The target is a bacterial biotin carboxylase, or possibly a single domain of it. The site consists mostly of beta strands and their adjoining loops, where small nonpolar residues lie among polar and charged ones. The binder is a nanobody, with three variable loops (CDR1, CDR2 and CDR3) on a conserved framework.

Target sequence: MTRLEFVYQGERFELQAVPEGSGWRVVLPDGSVYVVSHVELRDDGSLRLRTPVGTWQLFFHISGDELALSYRGRVYRFRRSVGRHGGTTHSTAQGMLTAPMPGLIRKVLVQVGERVEAGQPLLVLEAMKTEQTLRAPYAGVVQAVHCHEGEIVQEGVLLVEVAEVVQ

Starting binder: QVQLVESGGGLVQAGGSLRLSCAASGSIFEITFMGWYRQAPGKQRELVAAITSDGSINYGDFVKGRFTISRGNAKNTVYLQMNSLSVEDTAVYYCAAIERDFLGRLYEYWGQGTQVTVSS

Computed backbone of the complex, before any changes:
């Protein structure tokens, strides 16, 4: 079960996506249920969905925490909510920790496969004679470490990925 | 959506060997990580071995060359060969996997665990 939260036209929405067969069952806050039995991402950037009411074709673009959908000449803009960990100026795609500024990687405190807790230090970045500790946004397993000690990194470089627990 | 099934646990004498297997099934977009963890009573769950989709392998420090993780020919299957077992290896062994969904999000899944008991 996956809970998604986003903002559309100033309103906050929470929906639940439950895997079902080769597709998804999506539940909205008003209790409405939508079944998506088939999802195809095409090379031209279009997305094709199969639902009980027919096949839908739309275009989409994801930039950070923003999602834009284009369908039959109308554009719908959504912002994904990241309030659970609340910390990033960029809504990092879940568990992707990026460098907040240029700096030197002083320490790497975790390895791939290590289980971490929310707030656990993952690495130390030195910038402008200060040290900044990058911390896990939630408890989970480290999927990847994309840096090494002694490396100089630029702002926005992906450093660590942490998977989220699915219950 | 993703289901992990472990097998191969049991009772073994110290110095012996066991081979654990784990298969992931269900509605899967992309498995990017599979691994083994263990938990002895009163202890925290700890990494034993992991393999990522690019073929990189990581072992827990206590393994010291005694265990080997490998992929099976069957899709989304991993094995853990455990050699030179000692009483300290007694624990419940769990399979874990990480799925990357179509939005690039990473989700971890866990099996129910299989008991490994090493007698002296």
């Amino acid at each position: 079960m996956t809970r998604l939260e986003f903002v559309y036209q100033g309103e906050r929405f929470e929906l639940q996506a439950v895997p079902e067969g080769s597709g998804w069952r999506v539940v909205l806050p008003d209790g409405s249920v939508y079944v998506v039995s088939h999802v195809e991402l095409r090379d031209d950037g279009s997305l094709r969905l199969r639902t009980p009411v027919g096949t839908w074709q739309l275009f989409f673009h994801i930039s950070g925490d923003e999602l834009a959908l284009s369908y039959r000449g109308r554009v719908y803009r959504f912002r994904r909510s990241v309030g659970r960990h609340g910390g990033t100026t960029h809504s990092t795609a879940q568990g992707m920790l990026t460098a907040p500024m240029p700096g030197l990687i002083r320490k790497v405190l975790v390895q791939v496969g290590e289980r971490v807790e929310a707030g656990q230090p993952l690495l130390v970045l030195e910038a402008m004679k200060t040290e900044q500790t990058l911390r896990a946004p939630y408890a989970g397993v480290v999927q990847a470490v994309h840096c090494h000690e002694g490396e100089i990194v630029q702002e926005g470089v992906l450093l660590v990925e942490v998977a989220e627990v699915v219950q | 959506q993703v289901q992990l099934v472990e097998s191969g646990g049991g009772l073994v004498q110290a110095g012996g060997s066991l081979r654990l297997s784990c298969a992931a099934s269900g509605s899967i977009f992309e498995i990017t990580f599979m691994g083994w963890y263990r938990q002895a009573p009163g202890k925290q769950r700890e990494l034993v071995a992991a393999i990522t989709s690019d073929g990189s392998i990581n072992y827990g420090d206590f393994v010291k060359g005694r265990f080997t993780i490998s992929r099976g020919n069957a899709k989304n299957t991993v094995y853990l060969q455990m050699n030179s077992l000692s009483v300290e290896d007694t624990a419940v062994y769990y399979c874990a996997a990480i799925e990357r969904d179509f939005l690039g999000r990473l989700y971890e899944y866990w099996g129910q665990g299989t008991q490994v008991t090493v007698s002296s």

Residues are numbered sequentially along each chain, without an antibody numbering scheme. All structures and outcomes here are computed predictions, untested by experiment.

In the starting design, CDR3 lies along the target stretch from E161 to V166, while CDR1 meets target Q143 and the framework covers target G113 and R115. This design is the first running best, and each variant is made from the running best of the moment.

Consider T to H at position 32, in CDR1. Relative to the running best, predicted affinity is lowered. Binder T32 hydrogen-bonds to target Q143 through both backbone and side chain, whereas the variant cannot be placed reliably on the target. A histidine ring probably cannot reproduce the geometry of threonine's short hydroxyl side chain. T32 stays.

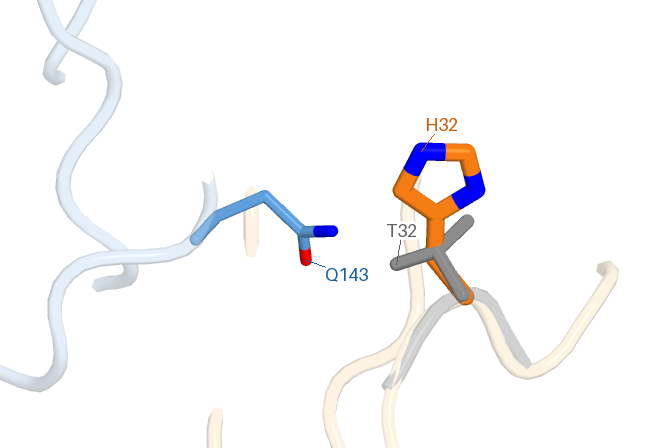
T to H at binder position 32 near target Q143, with the old side chain gray, the new one orange and the target's residues blue. Only one of the repeated predictions is pictured each time, with dashes for its possible hydrogen bonds; the description keeps to bonds found in a majority of the models.

In the event of I to F at position 98, in CDR3, affinity will probably decrease. Binder I98 nestles against target V141, Q143 and A163, and with phenylalanine no dependable arrangement emerges. Both residues are hydrophobic, so size or shape is the likely difficulty. The substitution is dropped.

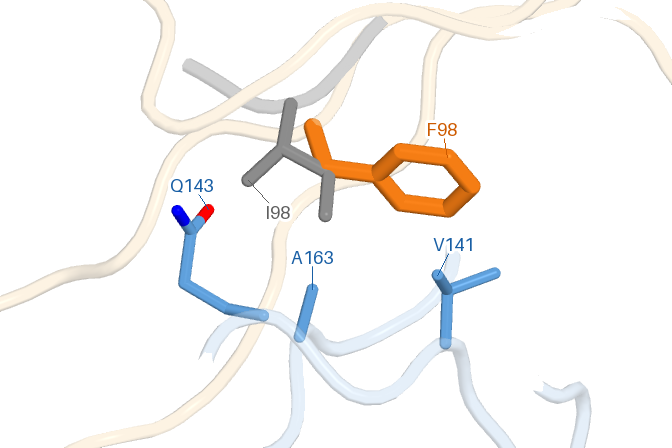
I to F at binder position 98, with target V141, Q143 and A163.

The binder with L to E at position 106, in CDR3, is predicted to underperform the running best. Binder L106 rests on target Q143, E161 and A163, and its backbone hydrogen-bonds to that of target E164. The variant's placement is uncertain, but glutamate would plausibly give up nonpolar packing and bring a negative charge beside target E161. Leucine is retained.

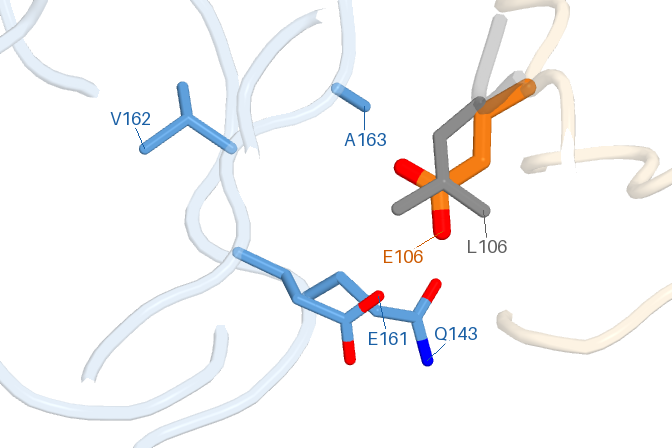
L to E at binder position 106, with target Q143, E161, V162 and A163.

Next comes T to R at position 32: predicted binding worsens. No trustworthy complex shows what replaces threonine's hydrogen bonds to target Q143. Arginine and histidine can both donate hydrogen bonds, so their shared result suggests that this position also needs a compact side chain. The starting design remains the running best.

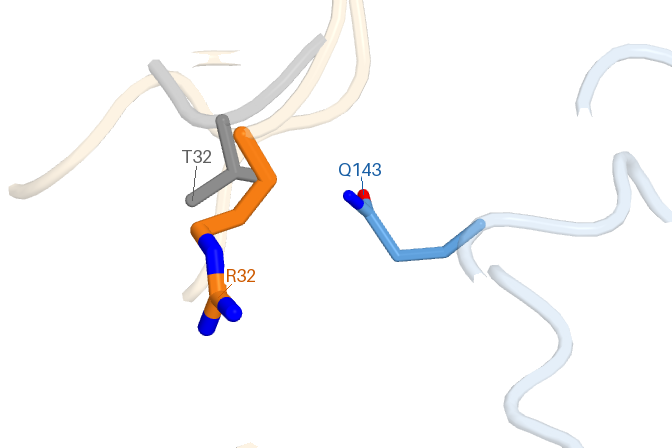
T to R at binder position 32, with target Q143.

Given F to L at position 33, in CDR1, the variant is expected to far surpass the running best in binding the target. Binder F33 lies against target V112, G113 and V141, while L33 contacts target Q143 as the binder shifts. Elsewhere, binder I28 reaches target V39, binder F102 reaches target F6 and I62, and binder N58 leaves target V112. The smaller, still hydrophobic side chain may let the whole nanobody settle more favorably. L33 is carried forward.

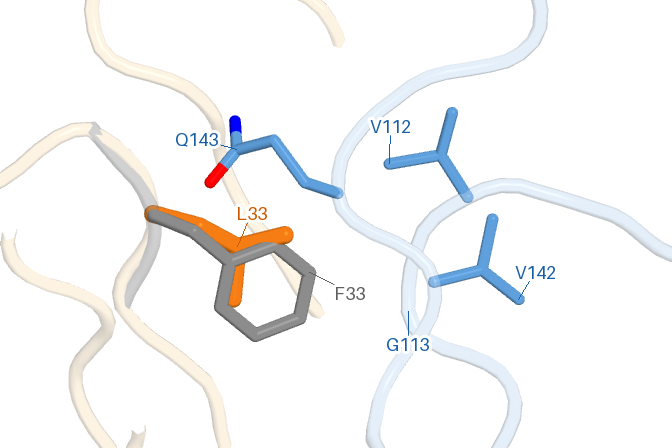
F to L at binder position 33, with target V112, G113, V142 and Q143.

Consider D to S at position 101, in CDR3. Predicted affinity is neither appreciably raised nor lowered. Neither residue keeps steady contact with the target, which probably explains the tolerance. Other contacts rearrange to little net effect: binder R105, for example, gains a salt bridge to target E164, while binder I28 loses target V39. The running best keeps D101.

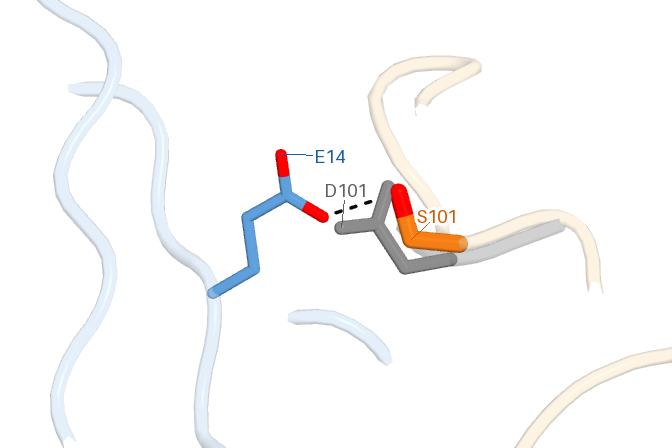
D to S at binder position 101, with target E14.

In the event of A to Y at position 50, in CDR2, affinity is predicted to decrease sharply. Binder A50 only grazes target G113, and the variant has no well-defined placement. A light contact need not mean spare room: tyrosine may be too large to fit against the target's backbone here. Alanine stays.

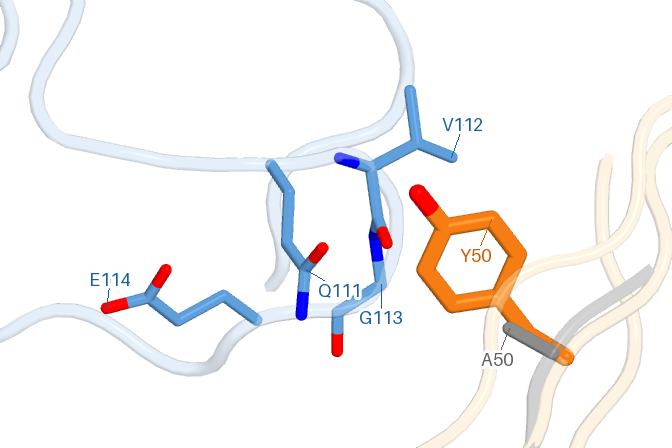
A to Y at binder position 50, with target Q111, V112, G113 and E114.

The binder with L to H at position 33 is expected to underperform the running best by a wide margin. Leucine leans on target Q143, whereas histidine leaves the complex uncertain. Leucine has now fared better than two ring-bearing residues, one nonpolar and one polar, which suggests a preference for a moderately sized aliphatic side chain. L33 is kept.

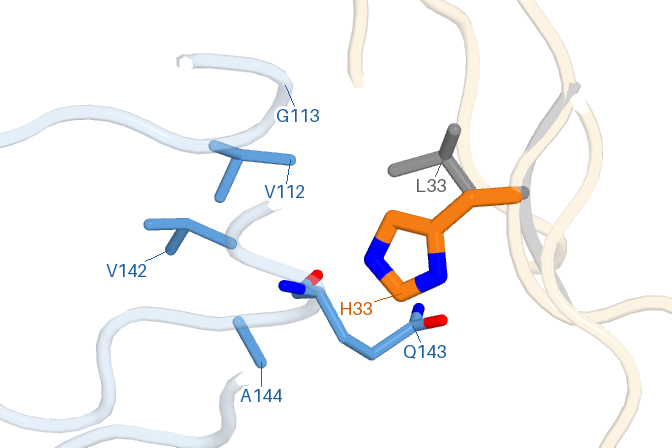
L to H at binder position 33, with target V112, G113, V142, Q143 and A144.

The next substitution is R to G at position 100, in CDR3: modelled binding worsens greatly. Binder R100 forms a salt bridge with target E161, and the variant cannot be positioned with confidence. Glycine removes the charge and also loosens the backbone, so either effect could contribute. Arginine is retained.

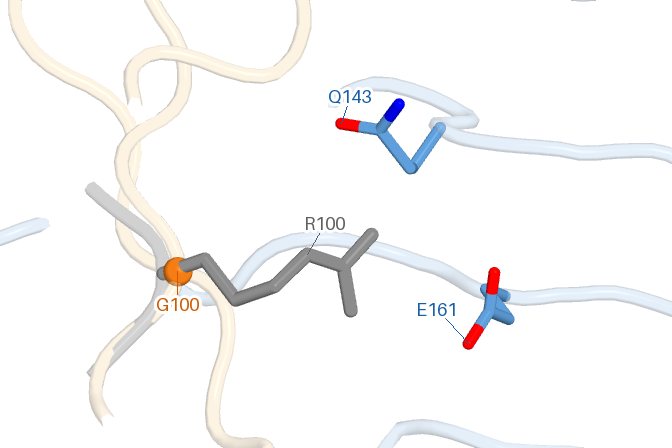
R to G at binder position 100, with target Q143 and E161.

Given Y to N at position 107, in CDR3, the variant is expected to fall far short of the running best. Binder Y107 hydrogen-bonds to target T2 and lies against target V166. The variant's contacts are uncertain, but asparagine probably lacks both the reach and the broad nonpolar face of tyrosine. It is not adopted.

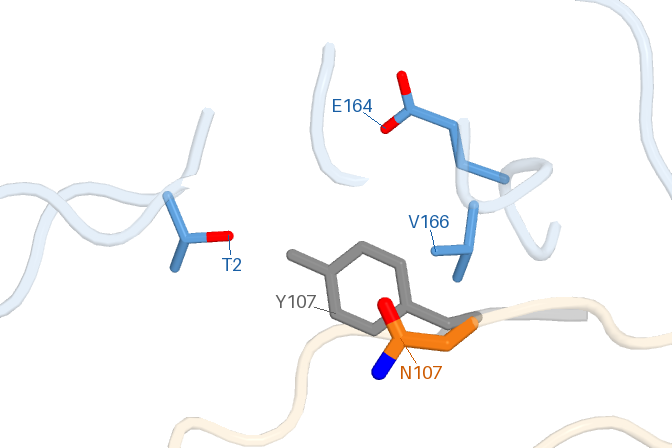
Y to N at binder position 107, with target T2, E164 and V166.

Consider I to F at position 98 again, now alongside L33. Relative to the running best, predicted affinity is lowered. Of isoleucine's target partners V141, Q143 and A163, phenylalanine keeps only V141. The binder shifts, and although its R105 and L106 gain packing, its T32 loses the backbone hydrogen bond to target Q143. Binder L33 also parts from Q143, and binder Y37 no longer rests on target G113. The ring appears to lever its neighbors out of place, and I98 stays.

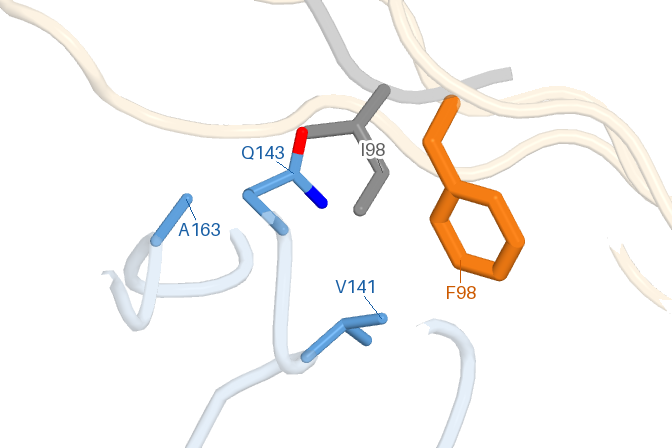
I to F at binder position 98, shown with target V141, Q143 and A163.

In the event of L to E at position 103, in CDR3, affinity is expected to decrease. Binder L103 touches target L4 and R80, with a backbone hydrogen bond to R80. Glutamate keeps only the L4 contact, and binder I28 loses target V39. No salt bridge with R80 appears, so the new charge may sit against nonpolar surface without compensation. The running best is unchanged.

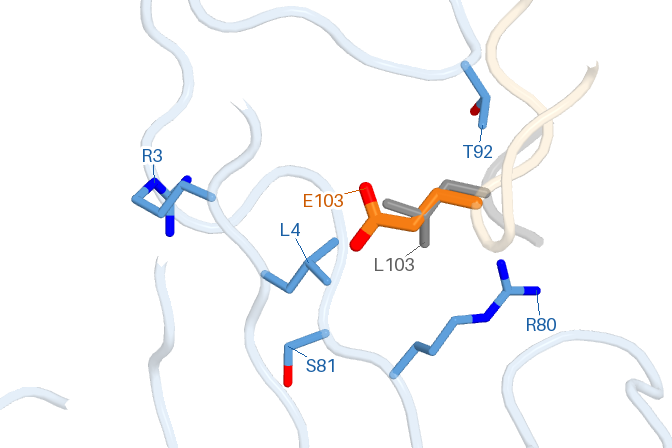
L to E at binder position 103, with target R3, L4, R80, S81 and T92.

The binder with Y to I at position 107 is predicted to underperform the running best severely. Isoleucine cannot make tyrosine's hydrogen bond to target T2, and no reliable structure shows whether it still meets target V166. Since neither a polar nor an aliphatic replacement serves, the aromatic ring, perhaps with its hydroxyl, seems to matter. Y107 remains.

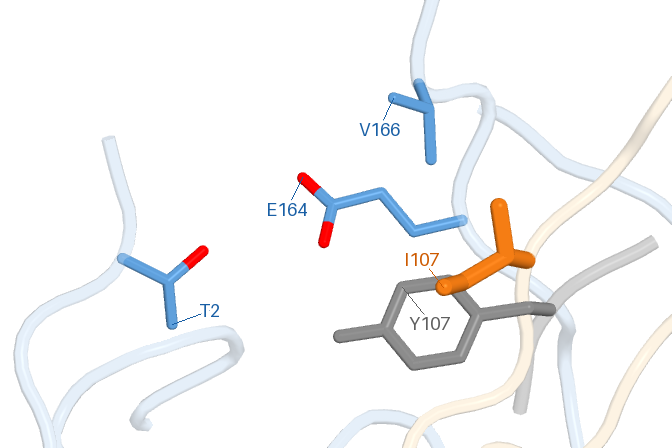
Y to I at binder position 107, with target T2, E164 and V166.

Now take E to L at position 108, in CDR3: predicted binding improves greatly. Binder E108 hydrogen-bonds to the backbone of target V141 and contacts target E164 and V165. Leucine gives up that bond but fits against target G140, V141, A163 and V165. It keeps the backbone pairing with target E164 and extends it to V166. This largely nonpolar patch probably suits leucine because burying a carboxylate means stripping away tightly held water.

As the binder shifts, its Y37 reaches target V141 and its Q44 hydrogen-bonds to target R115. Binder I28 and F102 lose target V39 and I62 respectively, and binder L103 loses its hydrogen bond to target R80, which suggests that these outlying contacts are dispensable. L108 joins L33 in the running best.

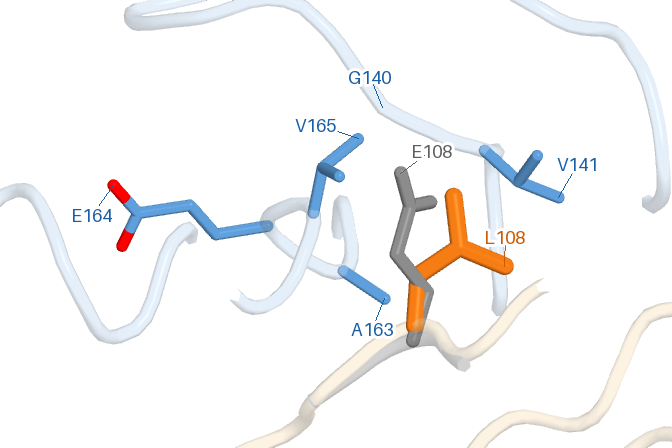
E to L at binder position 108, with target G140, V141, A163, E164 and V165.

Given N to V at position 58, in CDR2, the variant is expected to roughly equal the running best. Asparagine only brushes target Q111 and V112, while valine sits against V112. The binder also moves, separating its Q44 from target R115 and its W110 from target V141. Gains and losses may cancel, and N58 is kept.

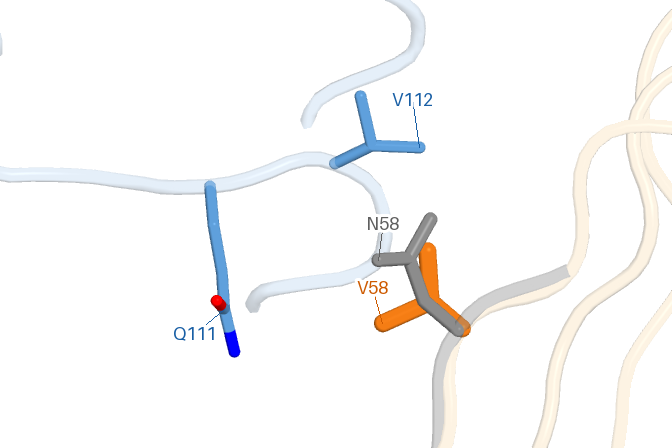
N to V at binder position 58, with target Q111 and V112.

Consider L to G at position 103. Relative to the running best, predicted affinity is about unchanged. By now binder L103 merely skims target L4, and glycine makes no lasting contact. The binder shifts, bringing its F102 onto target L67. Leucine seems dispensable in this setting, so the earlier glutamate result may reflect the added charge or the closer contacts this position then had. The substitution is not carried forward.

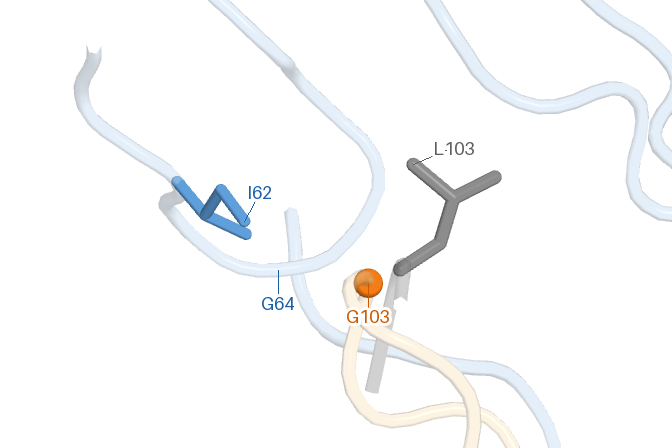
L to G at binder position 103, with target I62 and G64.

The best design overall carries F to L at position 33 and E to L at position 108. It is predicted to bind far better than the starting design, and its interface is modelled with confidence.

Final binder: QVQLVESGGGLVQAGGSLRLSCAASGSIFEITLMGWYRQAPGKQRELVAAITSDGSINYGDFVKGRFTISRGNAKNTVYLQMNSLSVEDTAVYYCAAIERDFLGRLYLYWGQGTQVTVSS

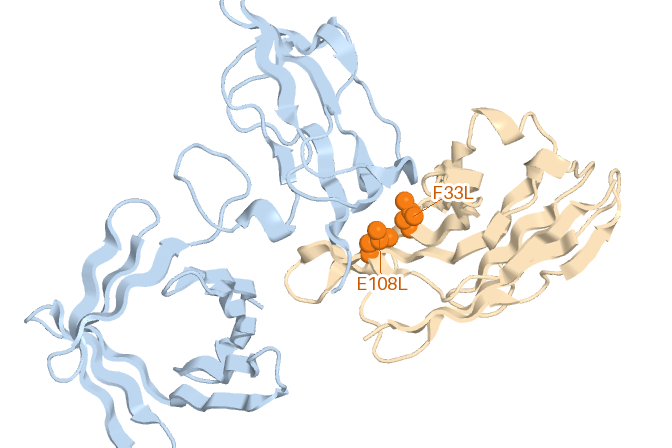
The final complex, with the target pale blue, the binder pale orange and the side chains that differ from the start as orange spheres.

For this target, the predictions favor a CDR3 that pairs its backbone with target E164 and V166 and covers the surface around target V141 and A163 with aliphatic side chains: isoleucine at 98 and leucine at 106 and 108. They also favor binder R100 opposite target E161 and binder Y107 against target V166. In CDR1, compact, hydrogen-bonding T32 and aliphatic L33 meet target Q143. Framework residues Y37, Q44, R45, L47 and W110 cover target G113, R115 and V141, although no variant tests them.

The predictions disfavor larger side chains at binder positions 32 and 50, rings at 33 and 98, glutamate at 103, 106 and 108, and the loss of R100 or Y107. Valine at 58, serine at 101 and glycine at 103 appear tolerated but bring no predicted gain.